Designing a minibinder for a lithostathine-1-alpha-like protein

The target is a lithostathine-1-alpha-like protein from skates (Rajidae), or possibly one domain of it.

Target sequence: MPAASYTKDNVFIRAEKTWIEAQNFCRVEHSDLVSIQSLEENALVAQVLQSDMPAWIGLFNRHQSEYSWMWANGDEFIYSNWDNFYPMDYATMSVCVIMLNGRWKDVPCDFKFSFVCYRG

Starting binder sequence: MRRRRRARLPSFRFRLGGRRIEIVLRVKEVPSDDPNIIVYMVDIWVIIDGRAYFITTIYVYVPR

The predicted pose of the binder on its target:
């Protein structure tokens, strides 16, 4: 099959790390934690994960302002796939985002999970 | 009236077999179809030596 239908490499790293440690790992390899800009990209990331395995993605929130969701790689926040009633949106707490069963949950950034790096 | 000293998650900590275990509940009031019922969504997490495991989501229904 032509590689053009798969223009993005998502790499699942099975190493339990905090969000910052995971981001540093991806950046050592000249990438970043994955950014998701569409339903199609969300499905591609979900495919590299085993079902029921949570994994960090590149989304985080430093503050509780109405537009504080940010991608690690600097991409604009234009798409979301939050799980039911998410984000929890903890005031005054930095939160980071996992994918679990294809949907997103915001959790404390010091939790340790596997993660997905993006290679362009 | 309860003062919020820090935005801390409810947790229950103990040691078992030399491992540190913490049960963390993440609680949010969610919409209810019945104005006389408050619905809380409760995500249950277990932290074992810093590793977080999602256990389940439960919904708690409380009369007003």
């Amino acid at each position: 099959m032509p590689a053009a239908s798969y223009t993005k490499d998502n790499v699942f790293i099975r190493a339990e790390k905090t969000w910052i440690e995971a981001q540093n790992f991806c950046r050592v390899e000249h990438s970043d934690l994955v950014s998701i800009q569409s339903l199609e990209e969300n499905a591609l990331v979900a495919q590299v994960l085993q079902s029921d395995m949570p994994a960090w993605i590149g989304l985080f929130n430093r503050h509780q302002s109405e537009y504080s969701w940010m991608w690690a790689n600097g991409d604009e926040f234009i798409y979301s796939n939050w799980d039911n009633f998410y984000p929890m949106d903890y005031a005054t707490m930095s939160v980071c985002v996992i994918m679990l069963n294809g949907r997103w949950k915001d959790v404390p950034c010091d939790f340790k999970f596997s993660f997905v790096c993006y290679r362009g | 009236m309860r003062r919020r000293r820090r935005a801390r998650l409810p947790s229950f900590r103990f040691r078992l077999g030399g491992r540190r275990i913490e049960i963390v509940l993440r609680v949010k009031e969610v919409p209810s179809d019945d104005p006389n019922i408050i619905v809380y969504m409760v995500d249950i997490w277990v932290i074992i030596d810093g590793r977080a495991y999602f256990i389940t989501t439960i919904y708690v229904y409380v009369p007003r």

All structures and binding effects described here are computed predictions, not measurements.

1. Q: Tyrosine in place of the binder's Lys28: good idea or bad idea for binding? A: Bad idea; predicted binding drops sharply. From the second strand, Lys28 hydrogen bonds to the backbone of the target's Phe85 and Pro87 and lies against its Met88. The variant cannot be placed reliably on the target, probably because a rigid ring cannot reproduce the bonds made by lysine's flexible, charged tip.

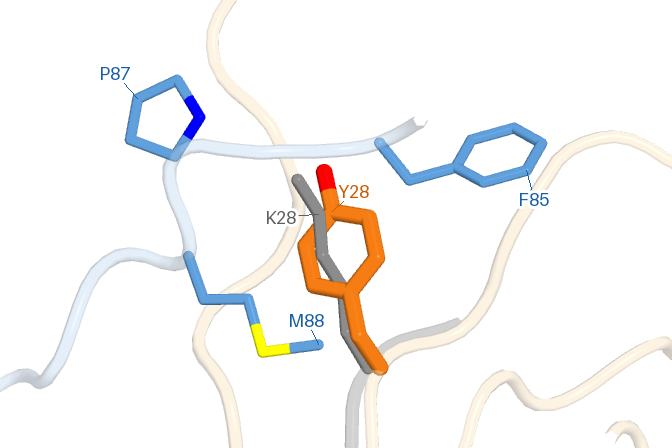
Tyrosine (orange) in place of Lys28 (gray), with the target's Phe85, Pro87 and Met88 in blue. The close-ups each come from a single predicted structure, whose polar contacts are dashed; the discussion ignores those that don't recur across predictions.

2. Q: With aspartate in place of Gly50, does the binder retain less affinity than the running best? A: No, it is predicted to retain about the same. This loop glycine only grazes the target's Phe111 and Lys112. Aspartate rests against Lys112 but forms no salt bridge, which may be why the opposite charges bring no benefit.

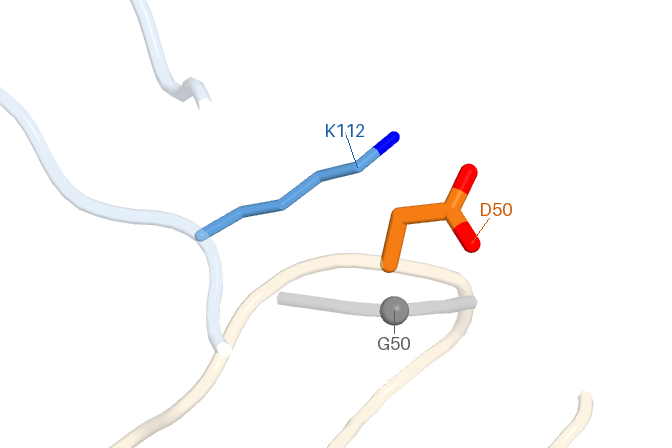
Aspartate in place of Gly50, with the target's Lys112.

3. Q: What happens to affinity with leucine in place of Ala7 and arginine in place of Met41? A: Predicted affinity falls. Ala7, in a loop, brushes the target's Thr92, while leucine finds no lasting contact. Met41, on the third strand, nestles against the target's Phe85, Tyr86 and Met88. Arginine keeps only Phe85, adds a hydrogen bond to the Asn84 backbone and brings positive charge near the target's Lys105. Repulsion and lost packing are plausible causes, though the two changes cannot be separated.

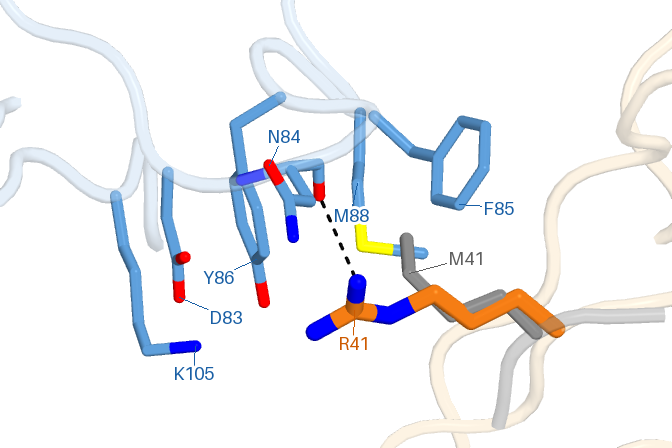
Arginine in place of Met41, with the target's Asn84, Phe85, Tyr86, Met88 and Lys105.

4. Q: Would methionine in place of Val30, together with alanine in place of Pro31, strengthen the binder's grip? A: No, the modelled grip weakens. Both original loop residues lean on the target's Phe85. Methionine still does, but alanine lets go. Elsewhere, the binder's Asp43 loses its salt bridge to the target's Lys105, and its Leu9 leaves Tyr90. The pair may loosen the loop's fit around Phe85.

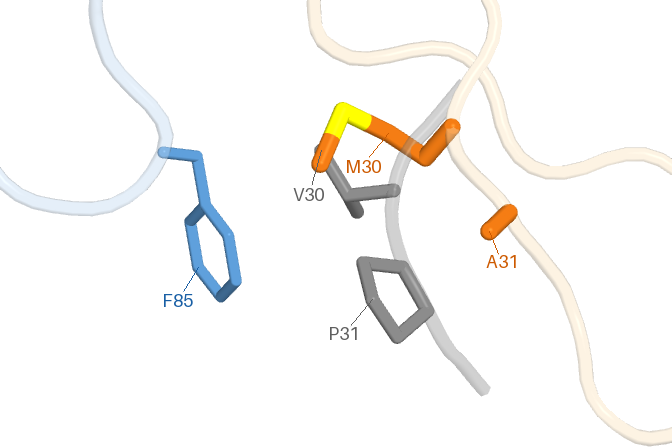
Methionine in place of Val30 and alanine in place of Pro31, with the target's Phe85.

5. Q: Isoleucine in place of Ala7: good idea or bad idea? A: Neither, really. Predicted binding holds steady. Alanine's faint touch on the target's Thr92 gives way to isoleucine resting on Tyr90. A nonpolar side chain suits that ring, but the contact apparently adds little from this loop position.

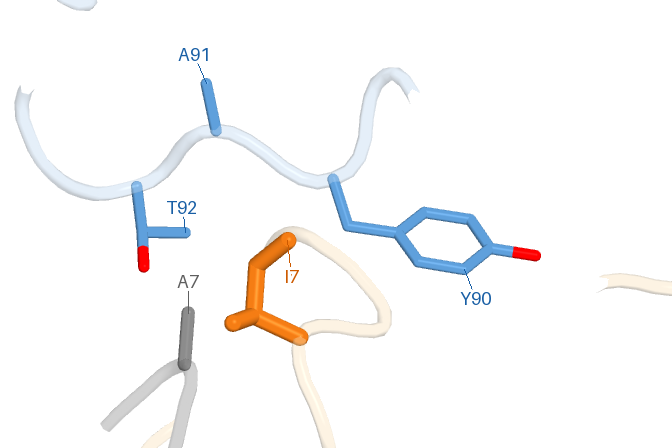
Isoleucine in place of Ala7, with the target's Tyr90, Ala91 and Thr92.

6. Q: Does the variant with leucine in place of Trp45 retain less affinity than the running best? A: Yes, it is predicted to retain less. From the third strand, Trp45 covers a hydrophobic patch formed by the target's Ile98, Val107, Phe111 and Phe113. Leucine reaches only Phe111. The binder's Ile55 and Thr57 pick up contacts, but its Asp43 loses packing and its salt bridge. Leucine seems too small to fill the patch.

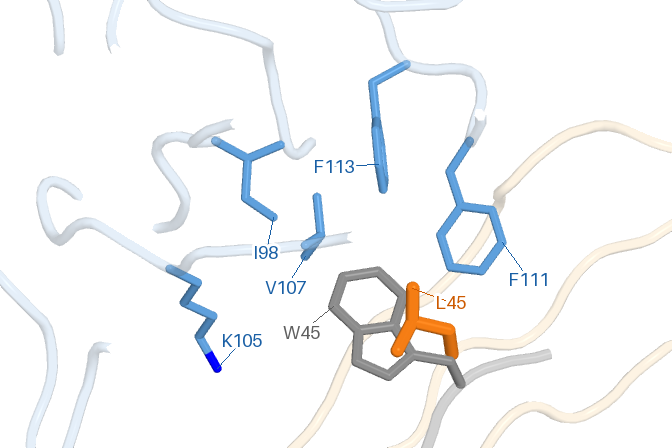
Leucine in place of Trp45, with the target's Ile98, Val107, Phe111 and Phe113.

7. Q: What happens to affinity when phenylalanine is introduced in place of Leu9? A: Computed affinity stays about level. Leu9, on the first strand, touches the target's Tyr90, and phenylalanine extends that contact to Met93 and Pro108. The ring is tolerated on this nonpolar surface, but touching more of the target does not necessarily improve a design.

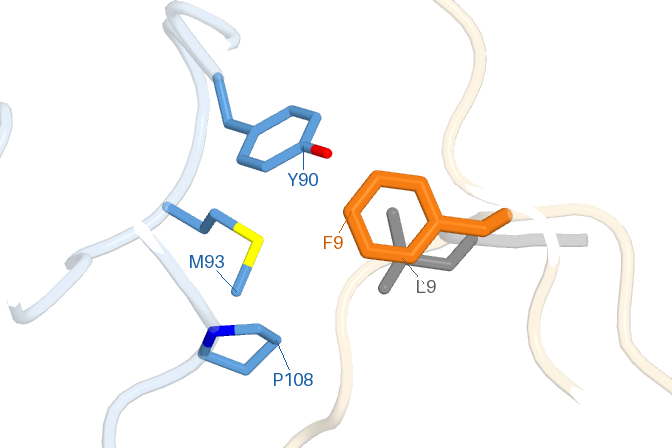
Phenylalanine in place of Leu9, with the target's Tyr90, Met93 and Pro108.

8. Q: Would methionine in place of Val30, on its own, strengthen the grip? A: No, it weakens predicted binding. Like valine, methionine meets the target's Phe85, though the binder's Asp43 no longer sits snugly against Tyr86. This change is therefore harmful even with Pro31 intact. The contacts explain little, but compact valine may fit better than a long, flexible chain.

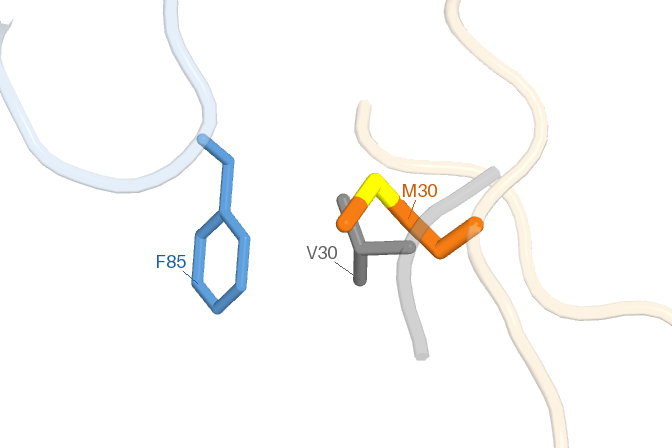
Methionine in place of Val30, with the target's Phe85.

9. Q: Phenylalanine in place of Trp45, plus glycine in place of Ala52: good idea or bad idea? A: Neither; expected binding hardly moves. Phenylalanine keeps the target's Ile98, Val107 and Phe113, while the binder's Val24 takes up contact with Phe111. On the fourth strand, glycine gives up alanine's packing against the target's Phe111 and Phe113 but forms a backbone hydrogen bond with Lys112. Gains and losses may be cancelling.

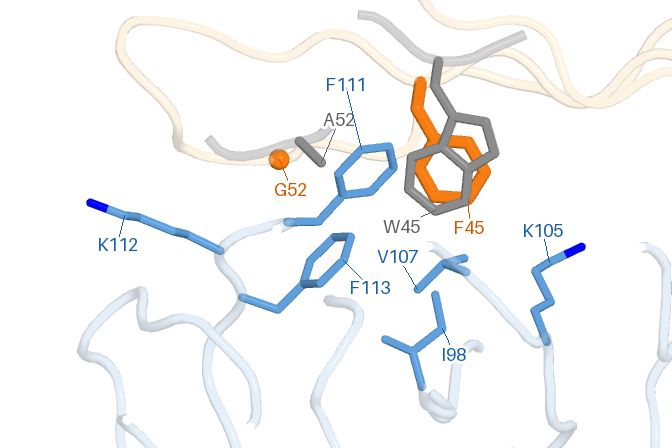
Phenylalanine in place of Trp45 and glycine in place of Ala52, with the target's Ile98, Val107, Phe111, Lys112 and Phe113.

10. Q: With isoleucine in place of Met41 and lysine in place of Phe54, is less affinity retained? A: Yes, far less in the prediction, which yields no trustworthy binding arrangement. In the running best, Met41 fits against the target's Phe85, Tyr86 and Met88, and Phe54, on the fourth strand, lies on Leu100 and Lys105. Branched isoleucine may fit poorly, and the new lysine may repel Lys105. Either or both could be responsible.

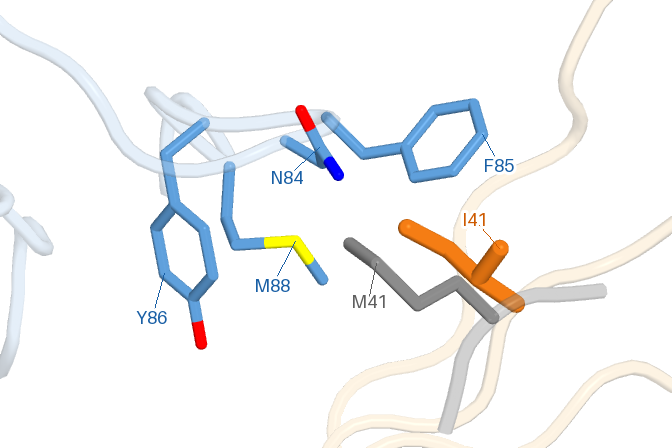
Isoleucine in place of Met41, with the target's Asn84, Phe85, Tyr86 and Met88.

11. Q: What happens to affinity with glutamate in place of Arg26? A: Modelled affinity falls. Arg26, on the second strand, lies along the target's Met88 and hydrogen bonds to the backbone of Asp106. Glutamate trades these for packing and a hydrogen bond with Tyr90. The binder's Leu9 also loses Tyr90, and its Asp43 loses packing against Tyr86 and Met88. A negative charge probably sits poorly in these largely nonpolar surroundings.

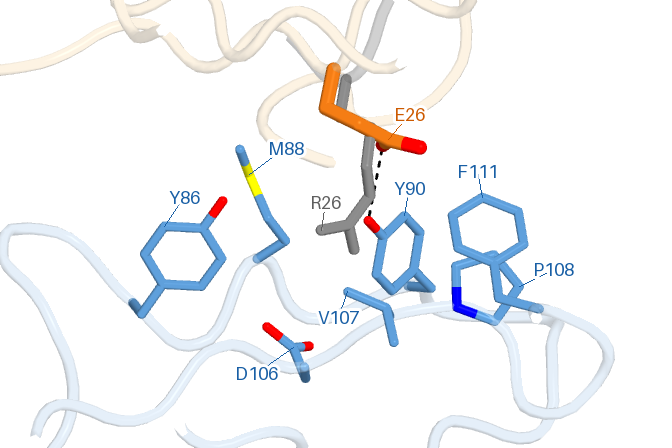
Glutamate in place of Arg26, with the target's Tyr86, Met88, Tyr90 and Asp106.

12. Q: Would leucine in place of Arg26 strengthen the grip? A: Yes, predicted binding strengthens. Leucine gives up the hydrogen bond to the target's Asp106 but nestles against both Met88 and Tyr90. The binder's Arg6 also gains a salt bridge to the target's Asp110 and contact with Pro108 and Phe111. Taken with the glutamate result, this suggests that the site prefers a nonpolar side chain to either charge. This variant becomes the running best.

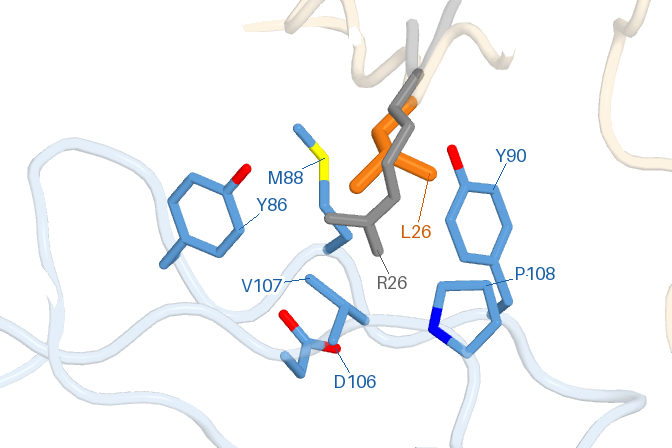
Leucine in place of Arg26, with the target's Met88, Tyr90 and Asp106.

13. Q: Proline in place of Val30, with phenylalanine in place of Asp43: good idea or bad idea? A: Bad idea; predicted binding drops steeply, and no dependable complex emerges. In the running best, Val30 touches the target's Phe85, while Asp43, on the third strand, hydrogen bonds to Tyr86 and forms a salt bridge with Lys105. Phenylalanine can make neither polar link, and proline may distort the loop. Their shares of the loss are unknown.

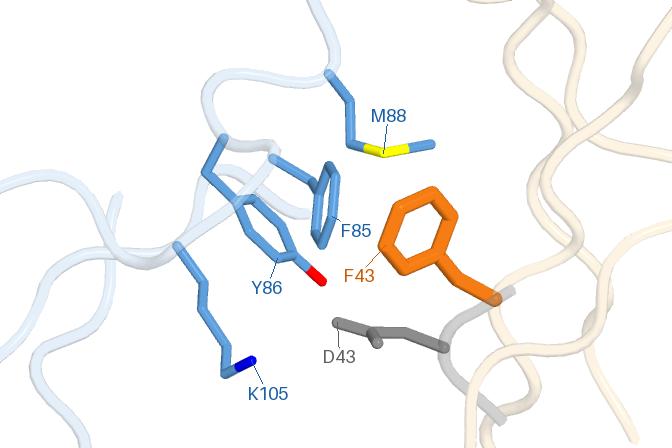
Phenylalanine in place of Asp43, with the target's Phe85, Tyr86, Met88 and Lys105.

14. Q: With isoleucine in place of Leu9 and lysine in place of Met41, does the binder retain less affinity? A: Yes, its computed affinity is lower. In the running best, Leu9 reaches the target's Tyr90, Met93 and Pro108; isoleucine misses Pro108. Lysine behaves as arginine does, keeping Phe85 and bonding to the Asn84 backbone, but abandoning Tyr86 and Met88 and approaching the target's positive Lys105. The binder's Arg6 loses its contacts too. The repetition casts suspicion on positive charge at position 41, without isolating it.

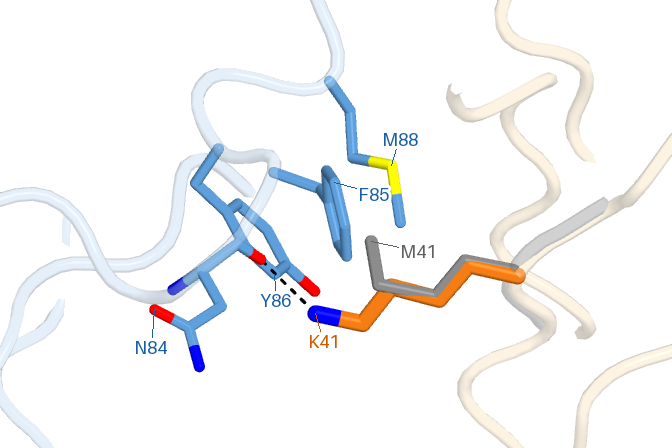
Lysine in place of Met41, with the target's Asn84, Phe85, Tyr86 and Met88.

15. Q: What happens to affinity when threonine goes in place of Val30? A: It is predicted to fall. Threonine has nearly valine's shape and still touches the target's Phe85, but it swaps a methyl group for a hydroxyl, probably a poorer partner for the ring. The binder's Tyr59 gains contact with Phe85, while its Arg6 leaves Phe111. Alongside the methionine result, this suggests that position 30 needs to be both compact and nonpolar.

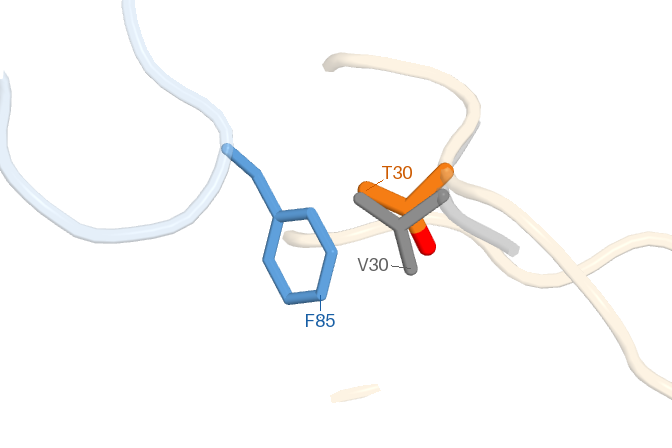
Threonine in place of Val30, with the target's Phe85.

16. Q: Would phenylalanine in place of Trp45, on its own, strengthen the grip? A: Yes, the modelled grip tightens. Unlike leucine, phenylalanine spans the target's Ile98, Val107, Phe111 and Phe113, as tryptophan does. The binder's Ala52 gains a backbone hydrogen bond with the target's Lys112, although Arg6 loses its contacts. The smaller ring may fill the patch while letting the backbones approach. Trial 9 differs in having both Gly52 and Arg26, so its flat result cannot be assigned to either. The change joins Leu26 in the running best.

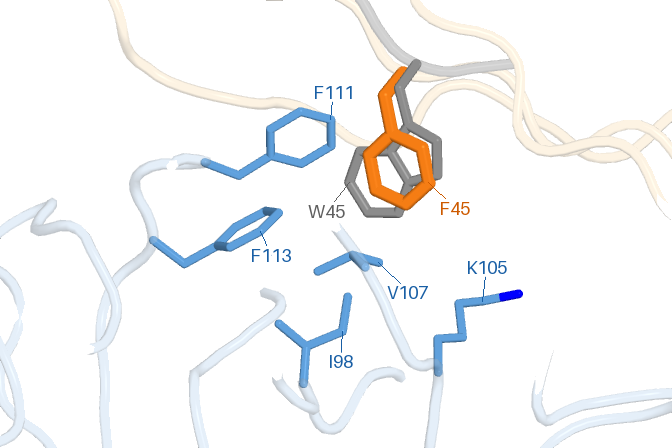
Phenylalanine in place of Trp45, with the target's Ile98, Val107, Phe111 and Phe113.

17. Q: Phenylalanine in place of Pro10, plus leucine in place of Ile47: good idea or bad idea? A: Good idea; predicted affinity rises. Position 10, on the first strand, has no lasting target contact before or after, and position 47, on the third, meets the target's Phe111 either way. The differences lie elsewhere. The binder's Arg6, Ala7 and Gly50 gain contact with the target's Ala91, Met88 and the Lys112 backbone, respectively. Meanwhile Leu9 leaves Tyr90, Leu26 leaves Met88, and Arg51 loses a salt bridge to Glu16. The binder may be settling differently, but neither change can be credited alone. Both are carried forward.

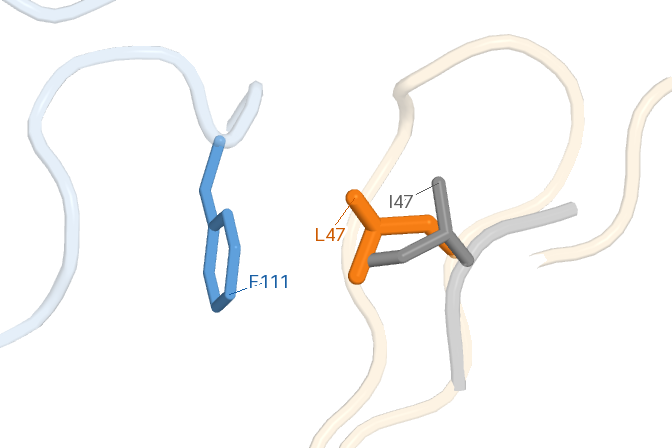
Leucine in place of Ile47, with the target's Phe111.

The best design overall comes from trial 17 and carries Phe10, Leu26, Phe45 and Leu47. It is predicted to bind far better than the starting design, and its interface is modelled with confidence.

Final binder sequence: MRRRRRARLFSFRFRLGGRRIEIVLLVKEVPSDDPNIIVYMVDIFVLIDGRAYFITTIYVYVPR

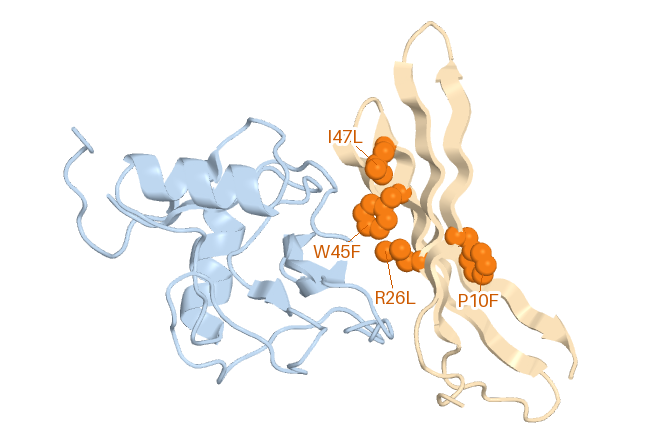
The final complex, with the target pale blue, the binder pale orange and the side chains that differ from the start shown as orange spheres.

What does this target want from a binder? The predictions favor an aromatic ring at binder position 45, covering the target's Ile98, Val107, Phe111 and Phe113, with phenylalanine preferred to tryptophan and leucine apparently too small. Around it, the binder's Val24, Leu47 and Ala52 add nonpolar contact, while Gly50 and Ala52 bond to the Lys112 backbone.

Along the target's loop from Phe85 to Tyr90, the predictions favor lysine at binder position 28 for backbone hydrogen bonds and valine at 30 against Phe85. Leucine is preferred at 26, although its direct contacts fade in the final model. Met41, Asp43 and Phe54 are also worth keeping, the aspartate for its links to the target's Tyr86 and Lys105, though the evidence for these comes from paired changes.

The predictions argue against tyrosine at 28, glutamate at 26, methionine or threonine at 30, and probably positive charge near the target's Lys105. Larger side chains at binder positions 7, 9 and 50 can add contact without improving expected binding.